# A nanobody interface on a Chloroflexota metal-binding domain protein

The target was a mycothiol-dependent maleylpyruvate isomerase metal-binding domain-containing protein from Chloroflexota, possibly just one domain of it. The site was a mostly helical surface, mixing hydrophobic side chains with charged ones.

Target sequence: MSDQDIRETYLEAGEYFASVVDQVDIDGWDEPALGEWCVRDLTGHTYRSFTTVLSYSDKPAEKVELWRPVDFFLKAFESLADPKMVAERGRAAGLEIIDDPRMMVRGFAMYVKNKLEELSDDHVMGTPVGGMRLIDYLPTRTFELIIHTMDLAKAVGVDSAPPDRGMETTLGILGQIALYRGWAPSLVLAATGRGVLPDSFSVLG

Starting nanobody (VHH, 112 residues): EVQLVESGGGLVQAGGSLRLSCVASGIISDDTVLAWYRQPPGNERDWVATITRYLDFYADSVKGRFTVSRDNAKNTLYLQMNSLEPEDTATYYCWDRSRRIWGQGTLVTVSS

Predicted complex (target, then binder):
Amino acid sequence: MSDQDIRETYLEAGEYFASVVDQVDIDGWDEPALGEWCVRDLTGHTYRSFTTVLSYSDKPAEKVELWRPVDFFLKAFESLADPKMVAERGRAAGLEIIDDPRMMVRGFAMYVKNKLEELSDDHVMGTPVGGMRLIDYLPTRTFELIIHTMDLAKAVGVDSAPPDRGMETTLGILGQIALYRGWAPSLVLAATGRGVLPDSFSVLG
Amino acid sequence: EVQLVESGGGLVQAGGSLRLSCVASGIISDDTVLAWYRQPPGNERDWVATITRYLDFYADSVKGRFTVSRDNAKNTLYLQMNSLEPEDTATYYCWDRSRRIWGQGTLVTVSS
Repeated sequence: MSDQDIRETYLEAGEYFASVVDQVDIDGWDEPALGEWCVRDLTGHTYRSFTTVLSYSDKPAEKVELWRPVDFFLKAFESLADPKMVAERGRAAGLEIIDDPRMMVRGFAMYVKNKLEELSDDHVMGTPVGGMRLIDYLPTRTFELIIHTMDLAKAVGVDSAPPDRGMETTLGILGQIALYRGWAPSLVLAATGRGVLPDSFSVLG
Repeated sequence: EVQLVESGGGLVQAGGSLRLSCVASGIISDDTVLAWYRQPPGNERDWVATITRYLDFYADSVKGRFTVSRDNAKNTLYLQMNSLEPEDTATYYCWDRSRRIWGQGTLVTVSS
């Protein structure tokens, strides 16, 4: 996938997210969504795929430490895996968009699109887990946008299909995580009808 | 411990203007997400405006009349209120969303 295709795929995933957010009923924001998160919390968490592009680009790292999109997730497993802390970050993110999640999502989707036009592919993002080039960071946000928008659509009963290029990016990262964690043979056998996966299976742990 | 103190409230005639201030005892920066809320007499607290590093957002009832701004050097959040209406009568609170702290409030009364 070319660098321009990576940028377009991220923006398509963002539009998918915004389109599902547009369909949330005004009384639906406080309904349960994912684990301890309500719809508002999940939306706020997902919306960070826009705002961290802005904030991490504004605080560049001196050097690239993570060279592949998957490296972000592998490093994060070492430091960010506490379920209670993940739940609290979701609640905090939801508070950031308390009063009009649709207005804020659309506003930041447009802002990030314009910001990306100002940034080079080689711009070194200052992420919490290390410096990454912009072009390597964006697929991690595509992954988050796709998966959590699917979670959101399920929670609110919206029938929508994720964009194919976003799904391809997501499956690619899942496959790389599966290789790292030793699940790849089981996943391949299950996906080809030659085996089964455990109940509650997740390559993400 | 950061504290927020609102000021600038008072009595104003309909059509008038007021500027509210909210001074923080700690450092605020562009990364600090700040908001104004208001509580009309006998009613629940309603959102008014939010300022972030990148964008500002307003409740429909105040769009075009109110402007949120900040001066990070003074650790101060502002709310410029123009074309005030009796329905704007409320106690106005500032809120630091990043730290989850509220100010004490300042009363605005708009007379007809």

Numbering runs sequentially along each chain and follows no antibody scheme. Nothing here was measured: the structures were predicted, and every outcome was inferred from them.

In the starting model, binder CDR2 residues Y54, L55 and F57 covered a patch formed by target L54, M103, M104, G107, F108 and Y111. Binder D31 and R53 made salt bridges with target K59 and D58, respectively. Framework residues Y37 and W47 hydrogen-bonded to target D99, while CDR3 met target L95 and E96. Each candidate was built from the best design so far and compared with it.

## CDR2 and its flanking loops

The first candidate, T52V, was predicted to bind far more weakly than the start. Binder T52 had only grazed target F108, yet with valine the nanobody could not be placed reliably. Valine is about the size of threonine but has a methyl in place of the hydroxyl, so that hydroxyl may have helped shape CDR2. The target contacts alone did not explain the loss.

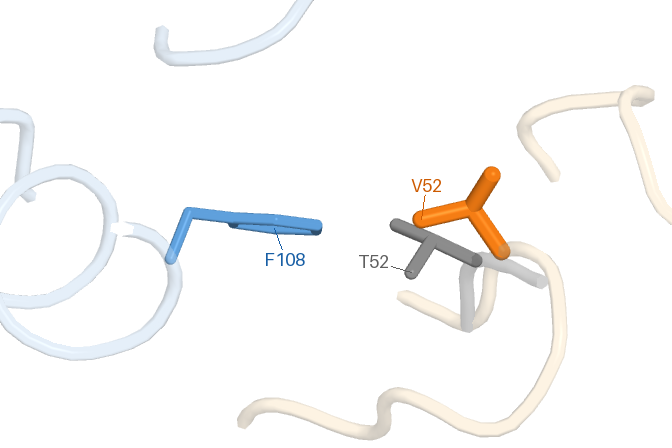
T52V near target F108, overlaid on the earlier pose, with the old side chain gray, the new one orange and target residues blue. Dashes in these pictures mark polar contacts in a single prediction; some don't hold up in repeat predictions, and the text doesn't count them.

With Y54D, the modelled interface deteriorated sharply. The binder's tyrosine had rested against target L54, F108 and Y111, and hydrogen-bonded to target D58 and the backbone of L54 and S55. Aspartate gave no dependable binding mode. It was probably too short and polar to cover that patch, and its charge would have been unwelcome near target D58.

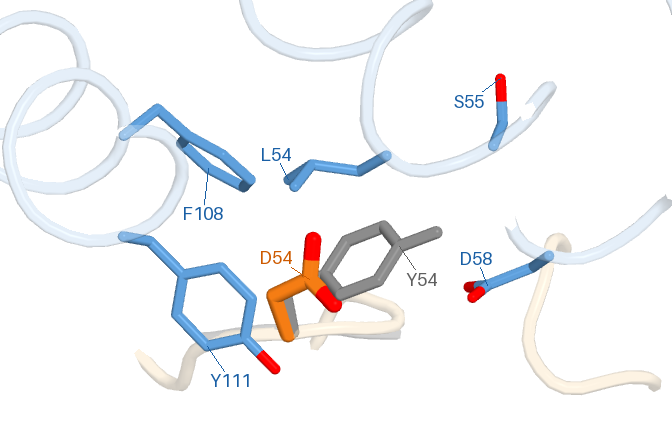
Y54D overlaid on the earlier pose, with target L54, S55, D58, F108 and Y111.

D31Y, Y54K and R97F together were predicted to destabilize the complex severely. They removed the acid paired with target K59, the ring lying against target F108, and the arginine that hydrogen-bonded to the backbone of target L95. No convincing arrangement replaced those contacts, and any of the three edits could have been responsible.

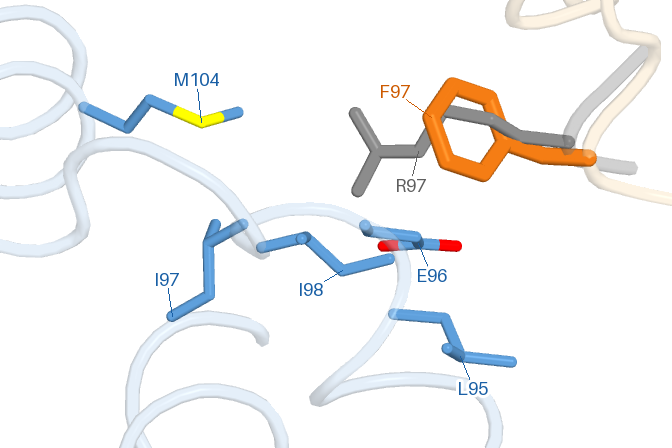
R97F overlaid on the earlier pose, with target L95, E96, I97, I98 and M104.

A candidate combining Y54H, Y58F and R100G was expected to be a much weaker binder. Histidine offered a smaller, more polar ring to the hydrophobic patch, and glycine removed the side chain that had leaned on target L95. Binder Y58 had only brushed target M103. The new pose was uncertain, and the effects could not be separated.

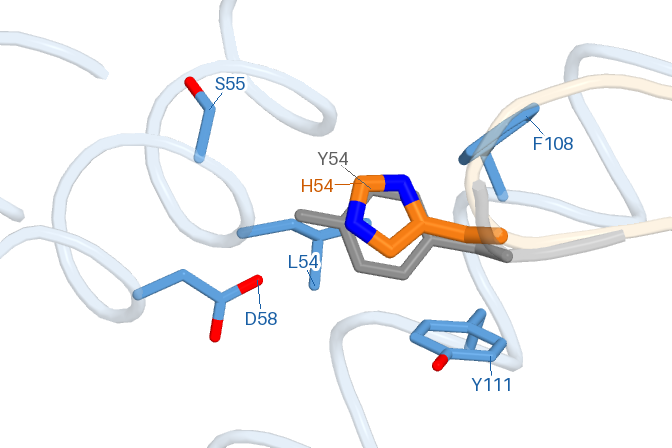
Y54H among target L54, S55, D58, F108 and Y111.

Next came Y54K, F57I and R100L, which were predicted to weaken binding greatly. Two CDR2 rings disappeared at once, including the one covering target M103, M104 and F108, and the side chain touching target L95 changed too. Lost aromatic surface was a plausible cause, although no trustworthy pose was available to support it.

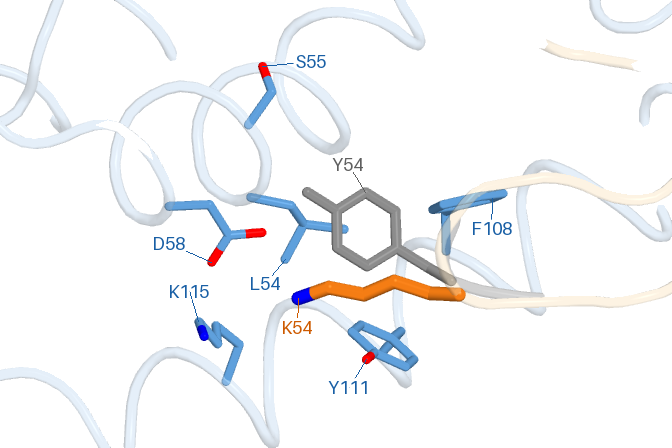
Y54K overlaid on the earlier pose, near target L54, D58, F108, Y111 and K115.

## Around target L95, E96 and F108

R100K left predicted binding about the same. The binder's lysine lay against target L95 as the arginine had, suggesting that either long, positively charged side chain could serve here. The edit was not kept, and the start remained the best design so far.

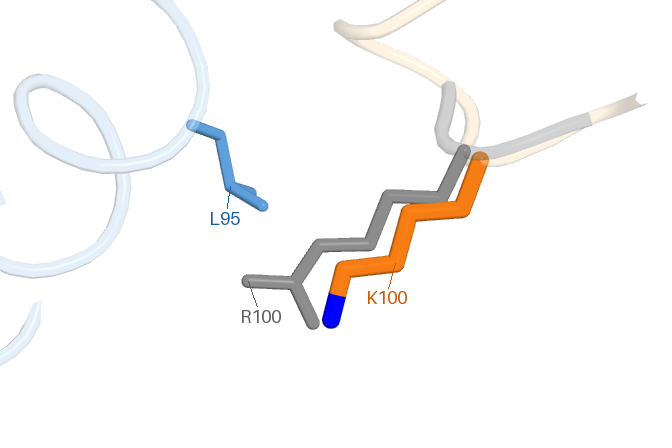
R100K beside target L95, with the old binder overlaid on the new pose.

F57V was predicted to destabilize the complex strongly. The binder's phenylalanine had spanned target M103, M104 and F108, whereas the valine variant found no well-defined placement. Methionines and aromatic rings fit well against a broad, flat side chain, and a short, branched one probably could not reach across them despite being hydrophobic.

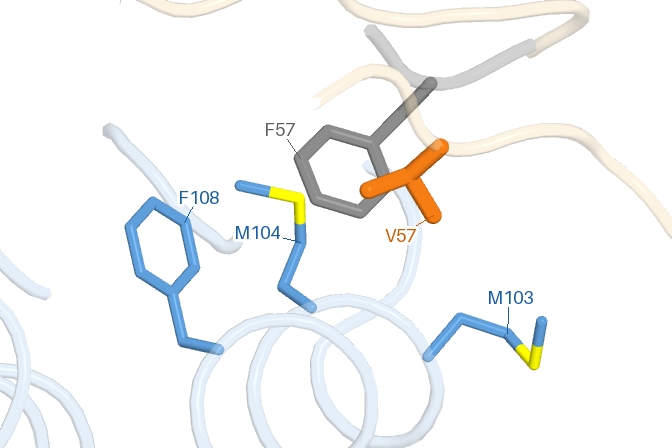
F57V facing target M103, M104 and F108.

With V33I in CDR1, the modelled interface improved. Valine had made no consistent contact with the target, but isoleucine, larger by one carbon, reached target E96. Glutamate has a nonpolar stretch before its charged tip, so the gain may have come from filling the space beside it. V33I was carried forward.

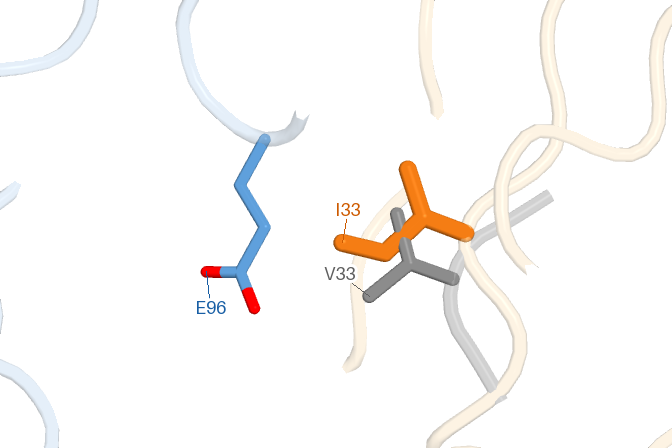
V33I next to target E96.

On that background, Y54N was expected to give a far weaker binder. Tyrosine had still contacted target L54, F108 and Y111 while hydrogen-bonding to target D58, and without it the docking became unreliable. Asparagine is neutral, so charge repulsion could not explain both this result and Y54D. The missing ring was the likelier common cause.

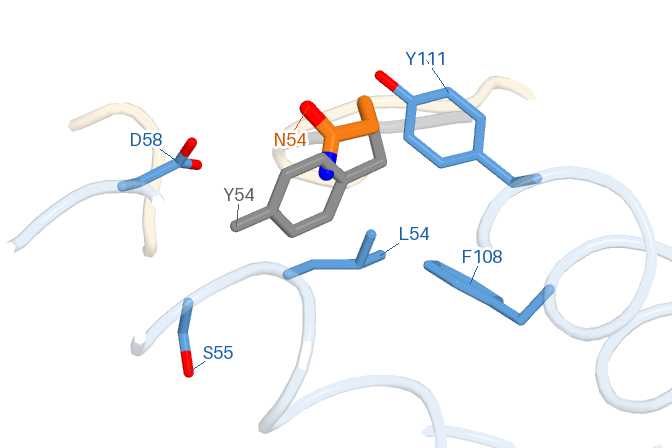
Y54N overlaid on the earlier pose, with target L54, S55, D58, F108 and Y111.

The candidate carrying Y54F, L55I and Y58S was predicted to bind much more weakly. Phenylalanine kept the ring but lacked the hydroxyl for bonding to target D58. Isoleucine moved the branch point of a side chain fitted against target G107, F108 and Y111, and serine removed a ring near target M103. With three edits and no credible pose, the loss could not be pinned on any one.

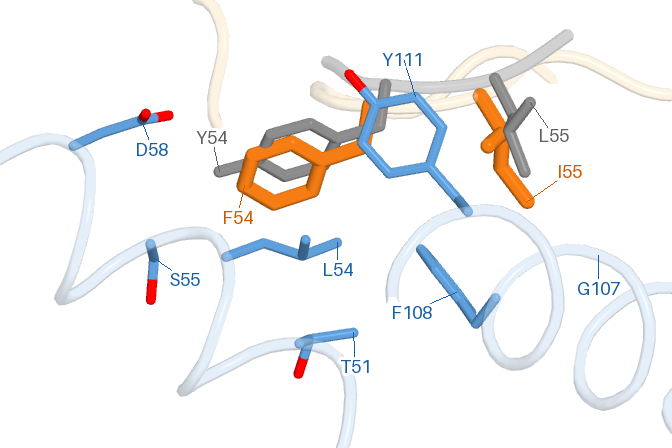
Y54F and L55I near target L54, D58, G107, F108 and Y111.

R97Q made little difference to the predicted stability of the complex and was not retained. Binder R97 had touched target E96, hydrogen-bonded to its backbone and formed a salt bridge with target D99. Glutamine gave up the salt bridge but bonded to the backbone of target L95 and lay against both L95 and E96. Binder Y37 and W47 also gained packing with target D99 and M103, respectively, which may have compensated.

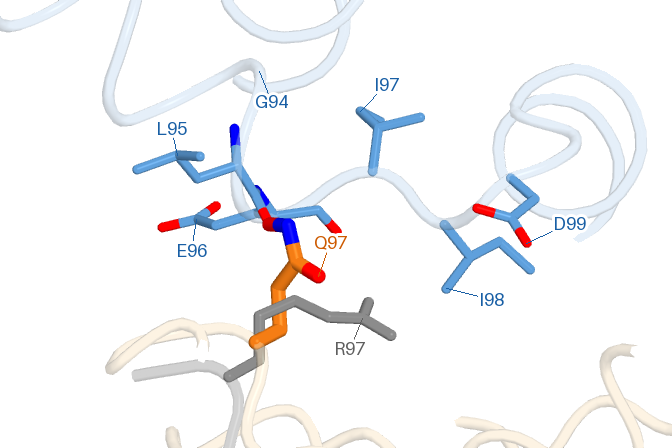
R97Q along the target stretch from G94 to D99.

Y54W was predicted to stabilize the complex. Tryptophan preserved the packing against target L54, F108 and Y111 and extended it to target T51 and S55, although the hydrogen bond to target D58 was absent from this model. Broader coverage of the helical surface probably explained the gain, consistent with the losses for aspartate and asparagine. Y54W joined V33I in the best design so far.

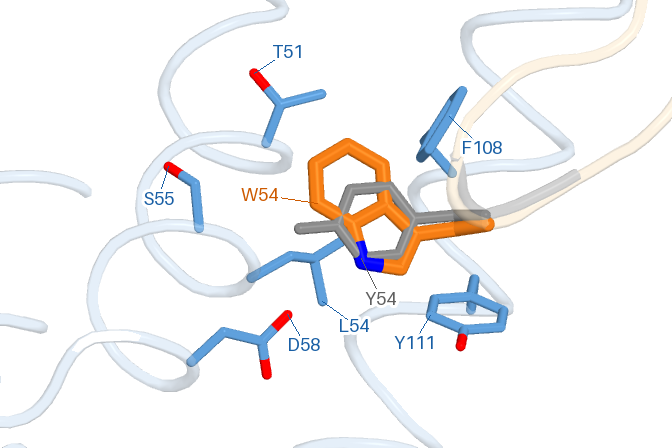
Y54W among target T51, L54, S55, D58, F108 and Y111.

## Around target Y47, D58 and D99

I28L, I33Y and R97K were introduced together, and the candidate was predicted to bind far more tightly. Binder Y33 stayed against target E96 and added a hydrogen bond to target Y47. K97 kept the contacts arginine had in the preceding model: backbone hydrogen bonds to target L95 and E96, packing on E96 and a salt bridge with D99. Binder position 28 made no lasting contact before or after.

Elsewhere, binder Y37, F57 and W95 gained packing against target D99, G107 and I98, respectively, suggesting a closer overall fit. No single edit could be credited, and all three were carried forward.

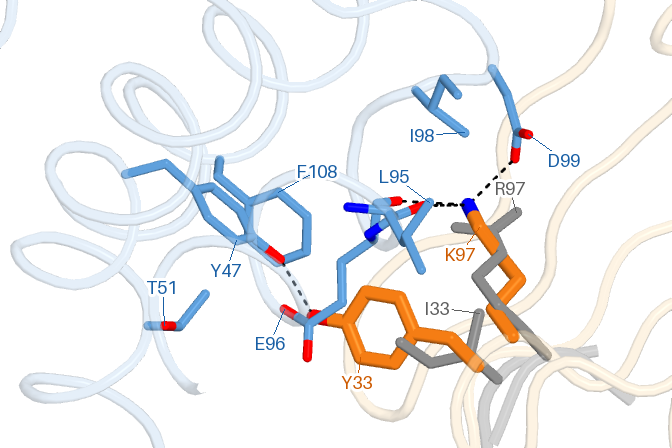
R97K and I33Y with target Y47, T51, L95, E96, I98, D99 and F108.

Y33F was expected to bind about as well as the best design so far. Phenylalanine lost the hydrogen bond to target Y47 but still rested on target E96. That bond therefore seemed to contribute little, and any benefit at binder position 33 more likely came from bulk. Tyrosine stayed in the design.

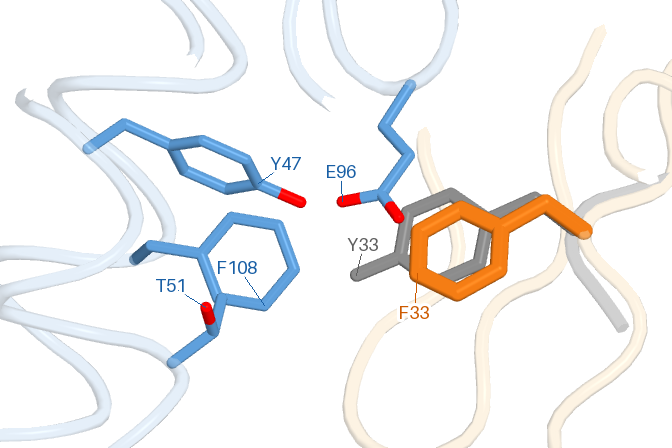
Y33F with target Y47, T51, E96 and F108.

After R53A, the modelled interface deteriorated. Binder R53 had lain against target D58 and formed a salt bridge with it, despite the like charge of target K59 nearby. Alanine made no persistent contact, and binder K97 also lost its hydrogen bond to the backbone of target L95. The arginine's favorable contacts apparently outweighed any repulsion.

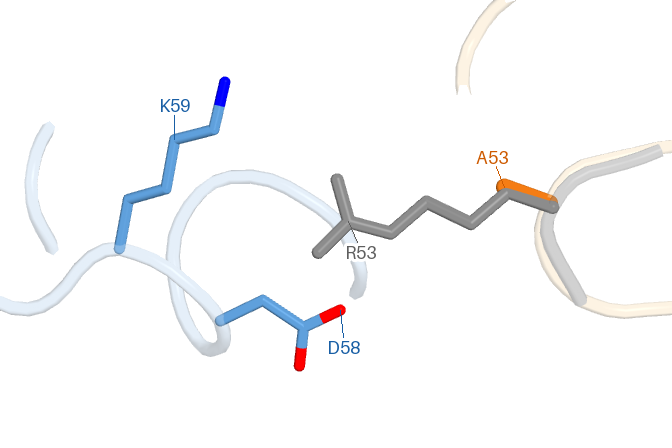
R53A beside target D58 and K59.

The combination of A35M, T52S and Y58W was predicted to destabilize the complex greatly. Binder T52 by then sat against target F108, while A35 and Y58 only skimmed target D99 and M103, respectively. Serine removed a methyl group, and the two larger residues may have crowded their surroundings. The nanobody's position was too uncertain to distinguish these possibilities.

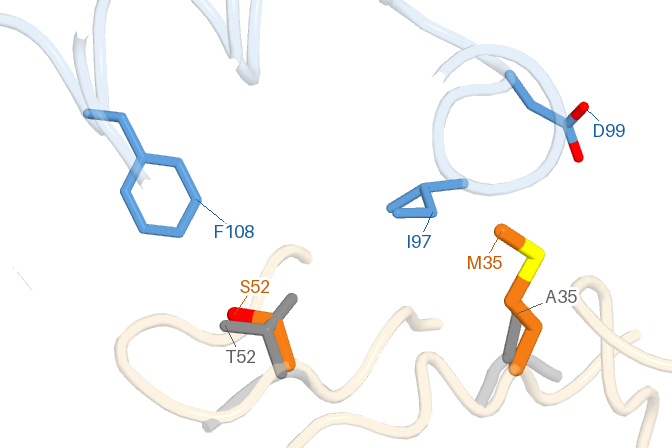
A35M and T52S with target I97, D99 and F108.

K97Y was expected to make a much weaker binder. Tyrosine still touched target E96 but lost the backbone hydrogen bonds to target L95 and E96 and the salt bridge with D99. Binder W47 and T50 gained packing on target I98 while losing contacts with target D100 and D99, respectively, and binder F57 no longer met target G107. Since neutral glutamine had been tolerated earlier, the likely problem was a rigid ring that could not direct a hydrogen-bond donor toward the backbone.

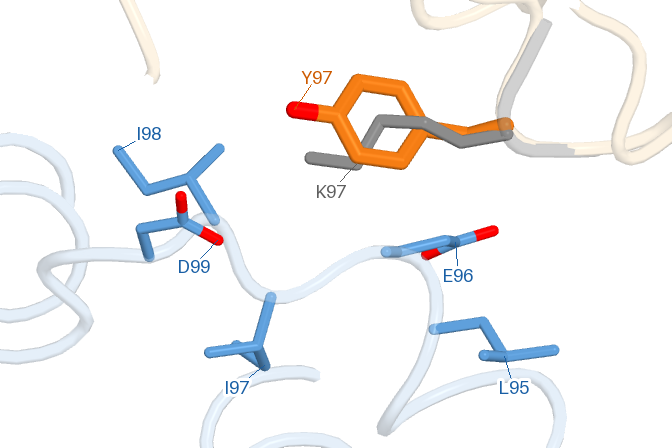
K97Y beside target L95, E96, I97, I98 and D99.

## The whole interface

The best design overall carried I28L, V33Y, Y54W and R97K relative to the start. It was predicted to bind far more tightly, and its interface was modelled with confidence.

Final sequence: EVQLVESGGGLVQAGGSLRLSCVASGILSDDTYLAWYRQPPGNERDWVATITRWLDFYADSVKGRFTVSRDNAKNTLYLQMNSLEPEDTATYYCWDKSRRIWGQGTLVTVSS

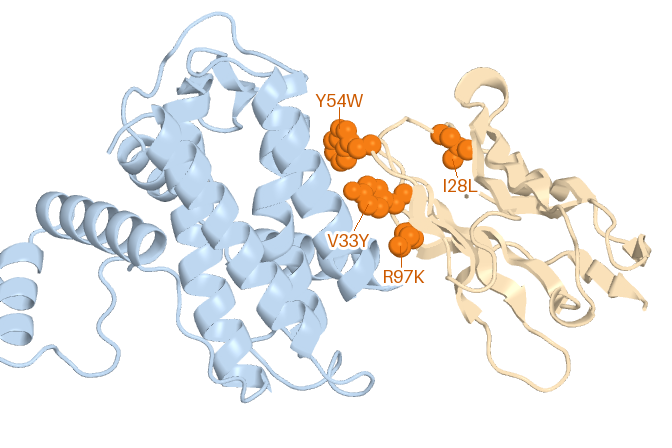
The final complex, with the target pale blue, the binder pale orange and the side chains that differ from the start as orange spheres.

The predictions favored broad hydrophobic coverage around target F108 by CDR2. Tryptophan was the best residue tried at binder position 54, and in the final model it also hydrogen-bonded to target D58. Phenylalanine was preferred to valine at 57, as was threonine at 52. Binder L55 completed the patch, though it was never edited alone.

Around that core, the models favored binder R53 opposite target D58 and a flexible hydrogen-bond donor at position 97, facing the backbone of target L95 and E96. Binder position 33 appeared to need more bulk than valine, with tyrosine and phenylalanine serving about equally. Binder Y37, W47 and T50 surrounded target D99 but were never varied. Binder R100 lay on target L95 and paired with E88 in the final model, and lysine had been tolerated there earlier.

The changes to avoid, according to these predictions, were small polar residues at binder position 54, valine at 52 or 57, removal of the arginine at 53, and an aromatic ring at 97.